Minibinder variants against Spaetzle

The target is the Spaetzle domain of protein spaetzle from Drosophila melanogaster.

Target sequence: FLCRSIRKLVYPKKGLRADDTWQLIVNNDEYKQAIQIEECEGADQPCDFAANFPQSYNPICKQHYTQQTLASIKSDGELDVVQNSFKIPSCCKCA

Starting binder: SSFIMRIIRREVSKDGNRLTLTIDAYDKESGRKVATAIVTAERTEERIRAIIIIIFESGRTITRPSTMSRDATDAVITLMAKVLKIVKAELNN

In silico complex, binder last:
């Protein structure tokens, strides 16, 4: 692999929506929403095997994201539970 | 489809041990109401026990029990999330 990454299972209590706003996510001892994420170990660092690249070509590891729908809490003081799409680390690619 | 769960009514018994919630479920995109849930929860010595009854606009009714720790601090949020999960499973085949 040109970019090392870690896969882990997380239970997020907050997340970044696709529109770049933060929202609380429902995760407590009684109700769990697990997601699998994949994070770059060396985001924005040179790809592995960089010495084999042409000298004018200097790719770096970039974190990619995907959207996942989770039950979240409306932050405006009303007690609403809403499905929202959240930006989730999905893979690490050399570019 | 995505959904919104909104509390329309919350009633607590005089001794604080019984809670009734009325929750409306809406399709997030259209804004149409798709279901109403009545949730009755009771704190016992061992657990919080609830009965969830969901009446869909189609006329279909679903009844589900729920339990949680007697010490749950987010019981209302948890019950709303459980209603959302049932509505999502029923309407997103």
């Amino acid at each position: 692999f040109l970019c090392r990454s870690i896969r882990k299972l997380v239970y997020p209590k907050k997340g970044l929506r696709a529109d770049d706003t933060w929202q609380l996510i429902v995760n407590n001892d009684e109700y769990k929403q697990a997601i699998q994420i994949e994070e770059c170990e060396g985001a924005d660092q040179p790809c592995d095997f960089a010495a084999n690249f042409p000298q004018s070509y200097n790719p770096i590891c970039k974190q990619h994201y995907t959207q996942q729908t989770l039950a979240s809490i409306k932050s405006d003081g009303e007690l609403d539970v809403v499905q929202n799409s959240f930006k989730i680390p999905s893979c690490c690619k050399c570019a | 489809s995505s959904f919104i769960m909104r509390i329309i009514r919350r009633e607590v018994s005089k001794d604080g041990n019984r809670l009734t919630l009325t929750i409306d479920a809406y399709d997030k995109e259209s804004g149409r109401k798709v279901a109403t849930a009545i949730v009755t929860a009771e704190r016992t010595e061992e657990r919080i026990r609830a009965i969830i009854i969901i009446i869909f606009e189609s006329g279909r009714t679903i009844t589900r029990p729920s339990t949680m720790s007697r010490d749950a601090t987010d019981a209302v949020i948890t019950l709303m999330a459980k209603v959302l999960k049932i509505v999502k499973a029923e309407l997103n085949n």

All structures and binding outcomes here are computer predictions, not measurements.

1. The first round makes three binder substitutions, I4R in the first strand and K28L and S69K in loops, and the result is predicted to bind more tightly. R4 keeps isoleucine's contact with target V82 and adds target D80, despite the like charge of target K74 nearby. L28 still touches target V82, giving up hydrogen bonds to target Q83 and N84 but removing a positive charge near target R17. K69 keeps a backbone hydrogen bond to target E30 and now rests against it too. Better charge matching may explain the gain, and this variant becomes the parent for further changes.

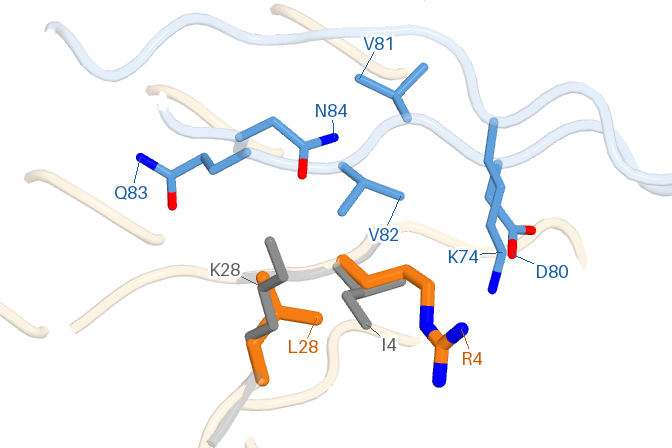
I4R and K28L, with old side chains in gray, new ones in orange, and target residues including K74, D80, V82 and N84 in blue. In every panel, a dashed line is a polar contact in that particular model; a bond that most other predictions lack is treated as absent in the text.

2. With R6K, M68Y and D74N, the modelled interface deteriorates, so the parent stays. R6 forms a salt bridge with target D80, whereas K6 pairs with target E78, and binder R4 also shifts from D80 to E78. Y68 lies against target E30 as methionine did, and position 74 only grazes target N28 either way. The lost interactions with target D80 are a plausible cause.

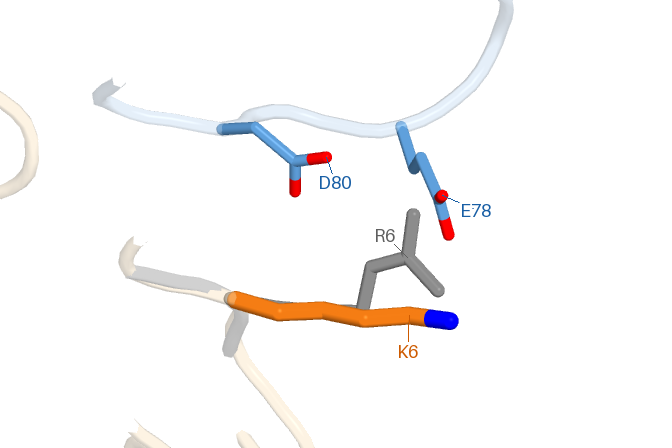
R6K beside target E78 and D80.

3. K69H and A72N in a loop, together with L84W in the helix, are strongly disfavored by the calculation and are dropped. In the parent, K69 and A72 touch target E30, while L84 fits against target V81, V82 and Q83. The variant has no reliable placement on the target, so its contacts cannot be read. Tryptophan may be too bulky for leucine's site, though the loop changes could also contribute.

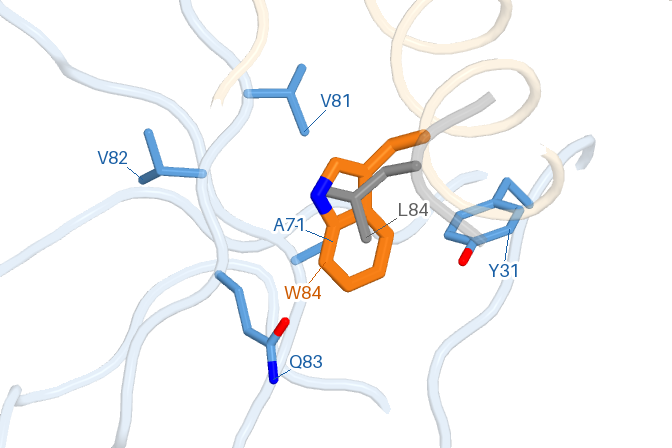
L84W with target Y31, A71, V81, V82 and Q83.

4. The combination of M5R, R6K and M68K is expected to reduce affinity sharply, and the parent is kept. M5 pairs its backbone with target V81, R6 makes the salt bridge to target D80, and M68 touches target E30. Where the variant would sit is uncertain. Arginine can make the same backbone bonds as methionine, but its charged side chain might be hard to accommodate where the strands meet.

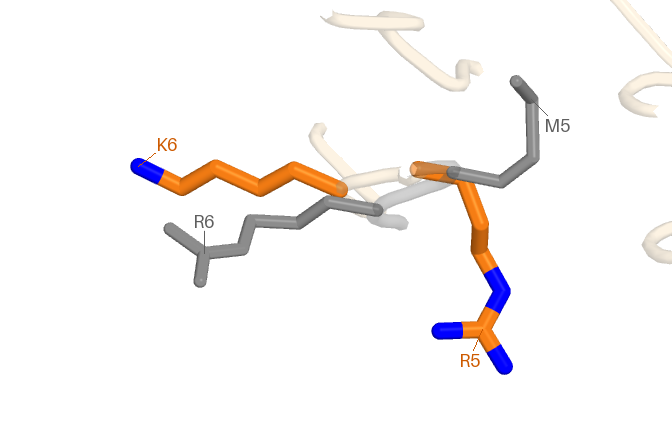
R6K and M5R, with the old binder laid onto the new pose and no target residue near enough to draw.

5. Next come F3Y, R4K and K85D, and the modelled interface improves. On the helix, K85 hardly reached target Y31, whereas D85 lies against it and forms a hydrogen bond. K4 keeps target D80 and V82 without arginine's close approach to target K74, and Y3 preserves the backbone bonds to target Q83. Binder I7 also gains backbone pairing with target L79. The gain could come from the helix, the strand or both, and all three substitutions carry forward.

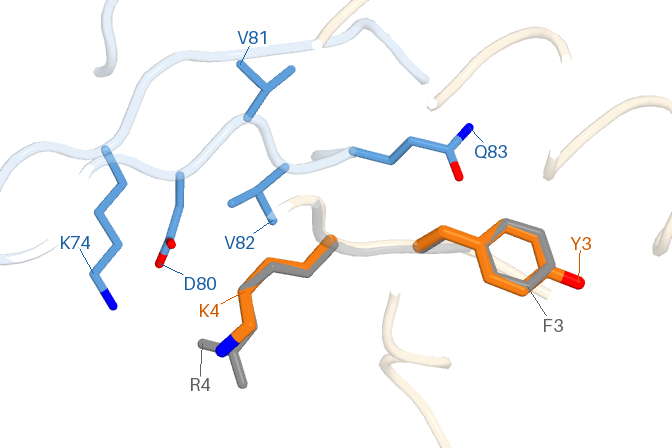
R4K and F3Y near target K74, D80, V82 and Q83.

6. A variant with S2L, I7V and I53N is predicted to bind slightly more tightly and becomes the parent. L2 touches target Q83 as serine did. The smaller V7 retains the backbone bond to target L79 but no longer nestles against it, and position 53, in the fourth strand, has no lasting target contact before or after. These contacts do not explain the small gain.

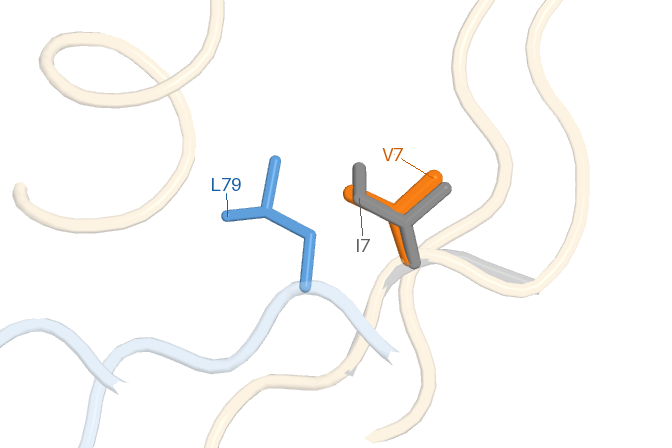
I7V next to target L79.

7. The calculation slightly disfavors K4I, K69S and M80V, leaving the parent in place. I4 loses the contact with target D80, and S69 keeps only its backbone bond to target E30. On the helix, M80 spans target L79, D80 and V81, of which the shorter valine reaches only V81. Binder R6 also loses its salt bridge, and V7 trades backbone pairing with target L79 for other contacts. Several small losses may be partly offset here.

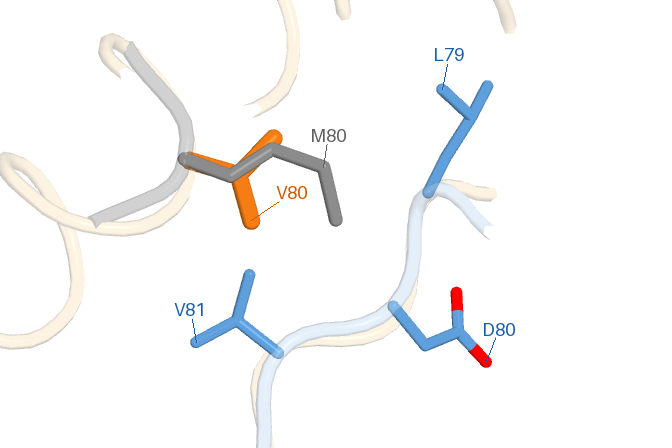
M80V with target L79, D80 and V81.

8. This round combines K4I and K69S with V7I, and the design is predicted to bind more weakly, so it is set aside. Again position 4 loses target D80 and position 69 has less contact with target E30. I7 leans on target L79, but its backbone bond moves to target D80, and binder M80 loses contact with both. Together with the previous round, this suggests that the two lysines suit their acidic neighbours, although neither is tested alone.

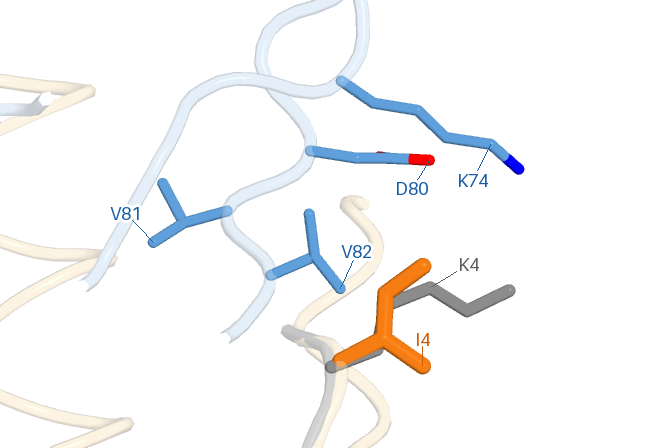
K4I with target K74, D80, V81 and V82.

9. With M5N, M68H and A81D, the modelled interface deteriorates severely, and none is retained. In the parent, M5 pairs with target V81, M68 touches target E30, and the small A81 sits against target Y31. No dependable bound arrangement emerges for the variant. Aspartate at 81 might force a charge against the aromatic ring, and asparagine at 5 might support the strand poorly.

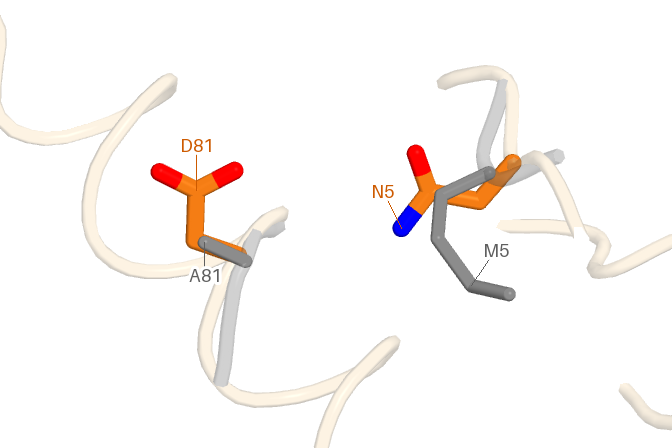
M5N and A81D, with the old binder superimposed on the new pose and no target residue within drawing range.

10. Substituting V7M, K82L and L84H is expected to reduce affinity, and the parent stands. M7 keeps the backbone bond to target L79 and adds packing there, while L82 touches target Y31 as lysine did. H84 gains a hydrogen bond to target Q83 but loses leucine's contact with target A71. One reading is that a polar bond does not repay the loss of a nonpolar fit at 84.

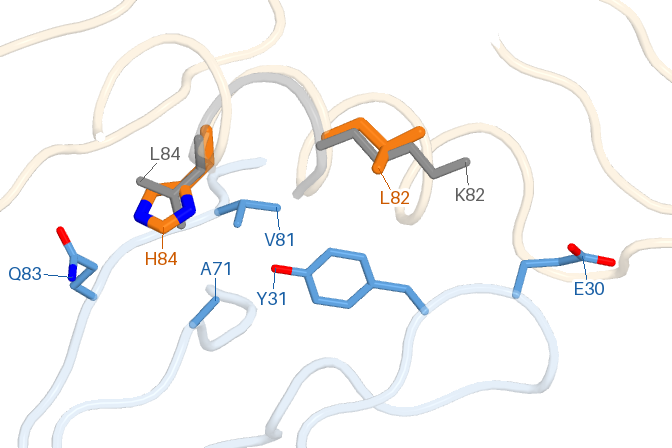
L84H and K82L with target E30, Y31, A71, V81 and Q83.

11. Y3F, K4R and V7L leave predicted binding about the same and are not adopted. F3 and L7 preserve the backbone bonds to target Q83 and L79, which need no particular side chain. R4 adds a salt bridge to target D80 but also approaches target K74, so attraction and repulsion may roughly cancel. L7 gains packing against target L79, while binder K82 loses touch with target Y31.

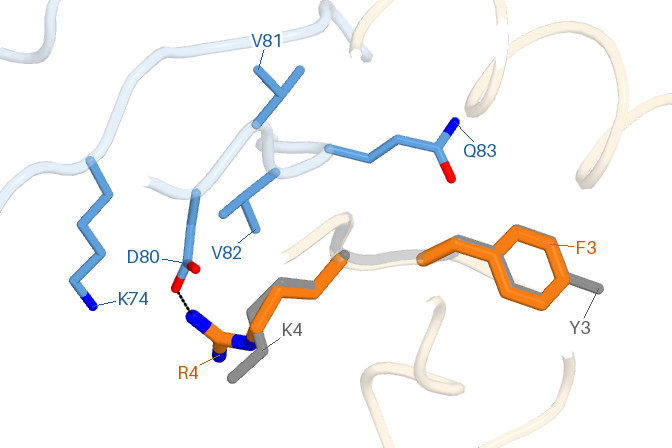
K4R and Y3F alongside target K74, D80, V82 and Q83.

12. The set K4R, D85N and L91Y is disfavored by the calculation, so the parent continues. R4 again bridges to target D80, N85 keeps aspartate's hydrogen bond and packing with target Y31, and position 91 makes no consistent contact in either form. The contacts offer no clear explanation. Since K4R was tolerated in the previous round, the lost charge at 85 or an indirect effect of Y91 seems more likely.

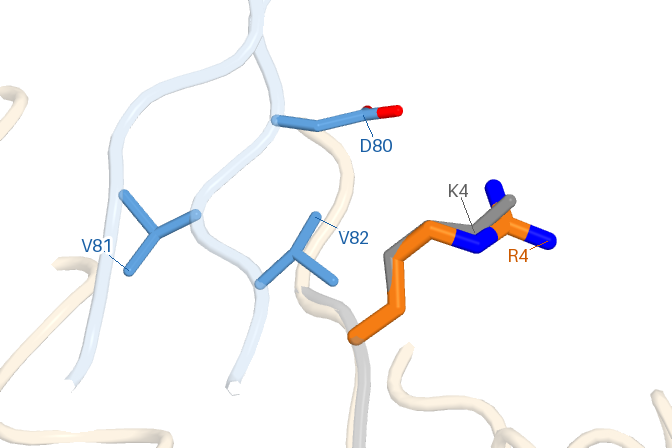
K4R with target D80, V81 and V82.

13. After Y3L, D74H and I77V, the modelled interface is about as good as before, and the parent is unchanged. L3 keeps the backbone bonds to target Q83, suggesting that an aromatic ring is unnecessary. H74 settles against target N28, which aspartate only brushed. V77 holds on to the nonpolar patch of target V26, I73 and L79 but, being shorter than isoleucine, no longer reaches target V81.

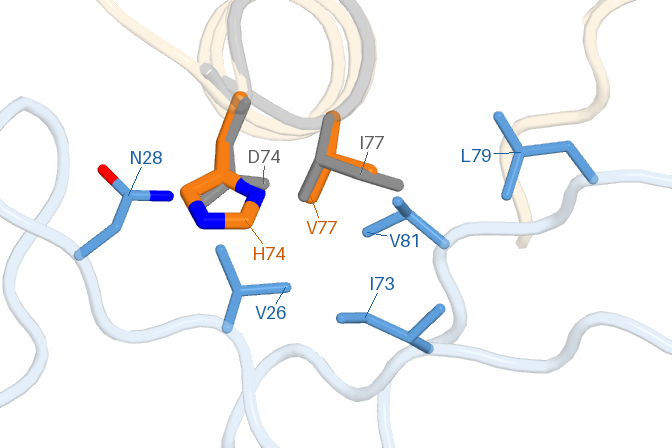
I77V and D74H with target V26, N28, I73, L79 and V81.

14. Y3L and I77V return with D74E, and expected affinity hardly moves, so these are not kept either. L3 maintains the same backbone bonds, E74 reaches target N28, and V77 now touches only target V26 and I73. Similar results with histidine and glutamate suggest that charge at 74 matters little in this setting.

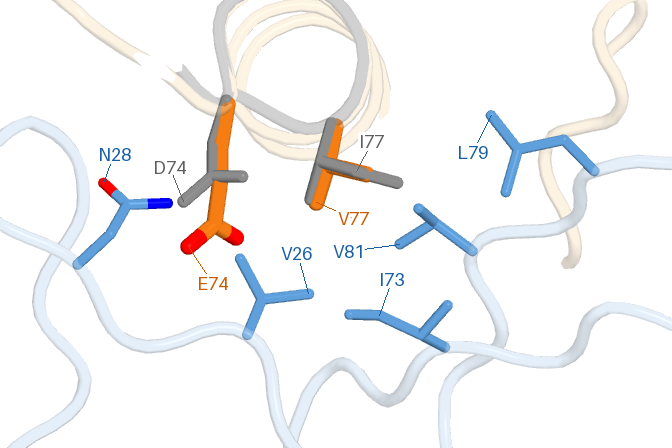
I77V and D74E with target V26, N28, I73, L79 and V81.

15. A design carrying K4Y, M80H and A81D is predicted to bind far more weakly and is discarded. The parent's K4 contacts target D80 and V82, its M80 lies across target L79 to V81, and its A81 meets target Y31. The new pose is too uncertain to interpret. Two polar residues on this largely nonpolar helix face are a plausible cause. Both variants with A81D fare very poorly, though each has other changes.

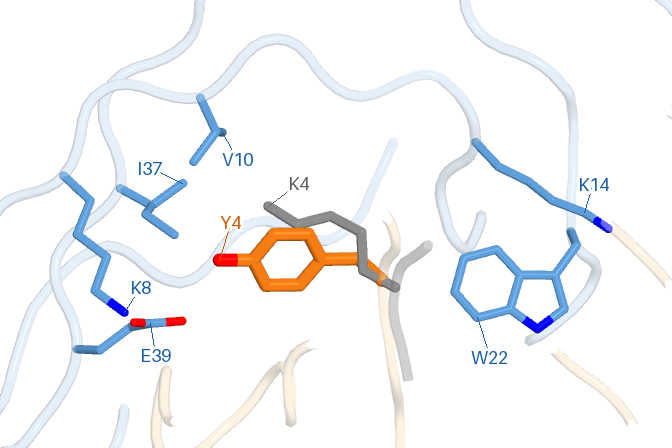
K4Y, with the old binder laid onto the new pose and target K8, V10, K14, W22, I37 and E39 drawn.

16. The calculation is essentially indifferent to K4R, A75V and K88Q, and the parent remains. R4 gains the salt bridge to target D80 along with proximity to target K74. Q88 hydrogen bonds to target Q83, which lysine scarcely reached, and position 75 has no stable contact either way. Binder V7 loses its backbone pairing with target L79, perhaps offsetting the new bonds.

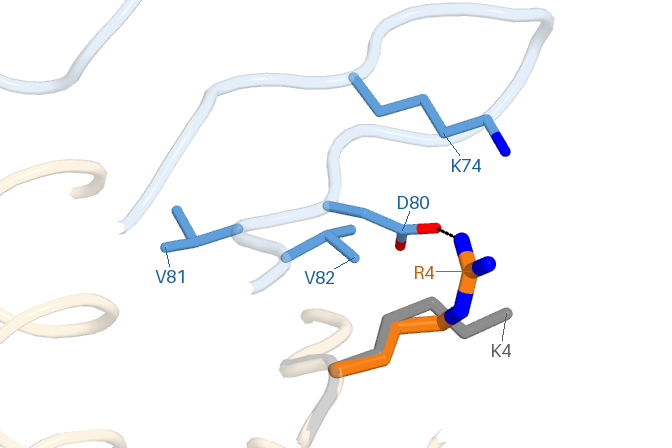
K4R near target K74, D80, V81 and V82.

The best design overall is the one from round 6, predicted to bind far more tightly than the start and with a confidently modelled interface. Relative to the start, it carries S2L, F3Y, I4K, I7V, K28L, I53N, S69K and K85D.

Final binder: SLYKMRVIRREVSKDGNRLTLTIDAYDLESGRKVATAIVTAERTEERIRAIINIIFESGRTITRPSTMKRDATDAVITLMAKVLDIVKAELNN

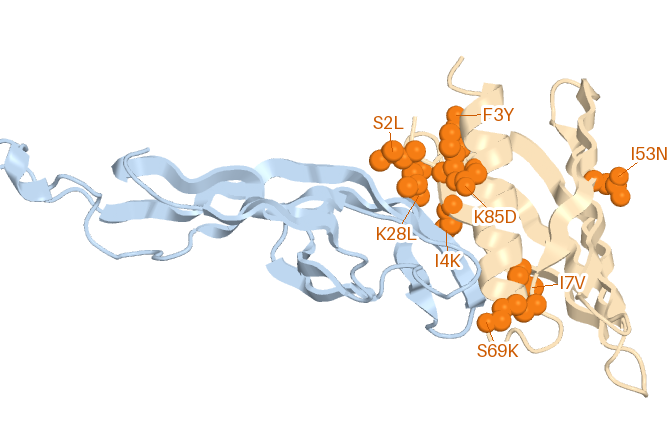
The final complex, with the target in pale blue, the binder in pale orange and side chains that differ from the start as orange spheres.

Against this target, the predictions favor a binder that pairs one strand with the target's strand and lays a helix beside it. Binder positions 3, 5 and 7 make backbone bonds to target Q83, V81 and L79. Position 3 accepts tyrosine, phenylalanine or leucine, position 7 accepts valine or leucine, and position 5 is safest as methionine. Between them, positive side chains are favored near target D80: lysine or arginine at 4, and arginine at 6. In the loops, the favored designs place leucine at 28 against target V82, and methionine at 68 and lysine at 69 beside target E30.

On the helix, the predictions favor a nonpolar face with polar edges. Isoleucine or valine at 77 covers target V26 and I73, a long methionine at 80 spans the target strand, a small alanine at 81 meets target Y31, and leucine at 84 reaches target A71. Binder T78 and D85 add hydrogen bonds to target N28 and Y31.

The changes to avoid appear to be polar or charged residues at 5, 80 and 81, tryptophan or histidine at 84, and loss of the positive charges at both 4 and 69. Because substitutions always came in groups, each of these preferences is an inference.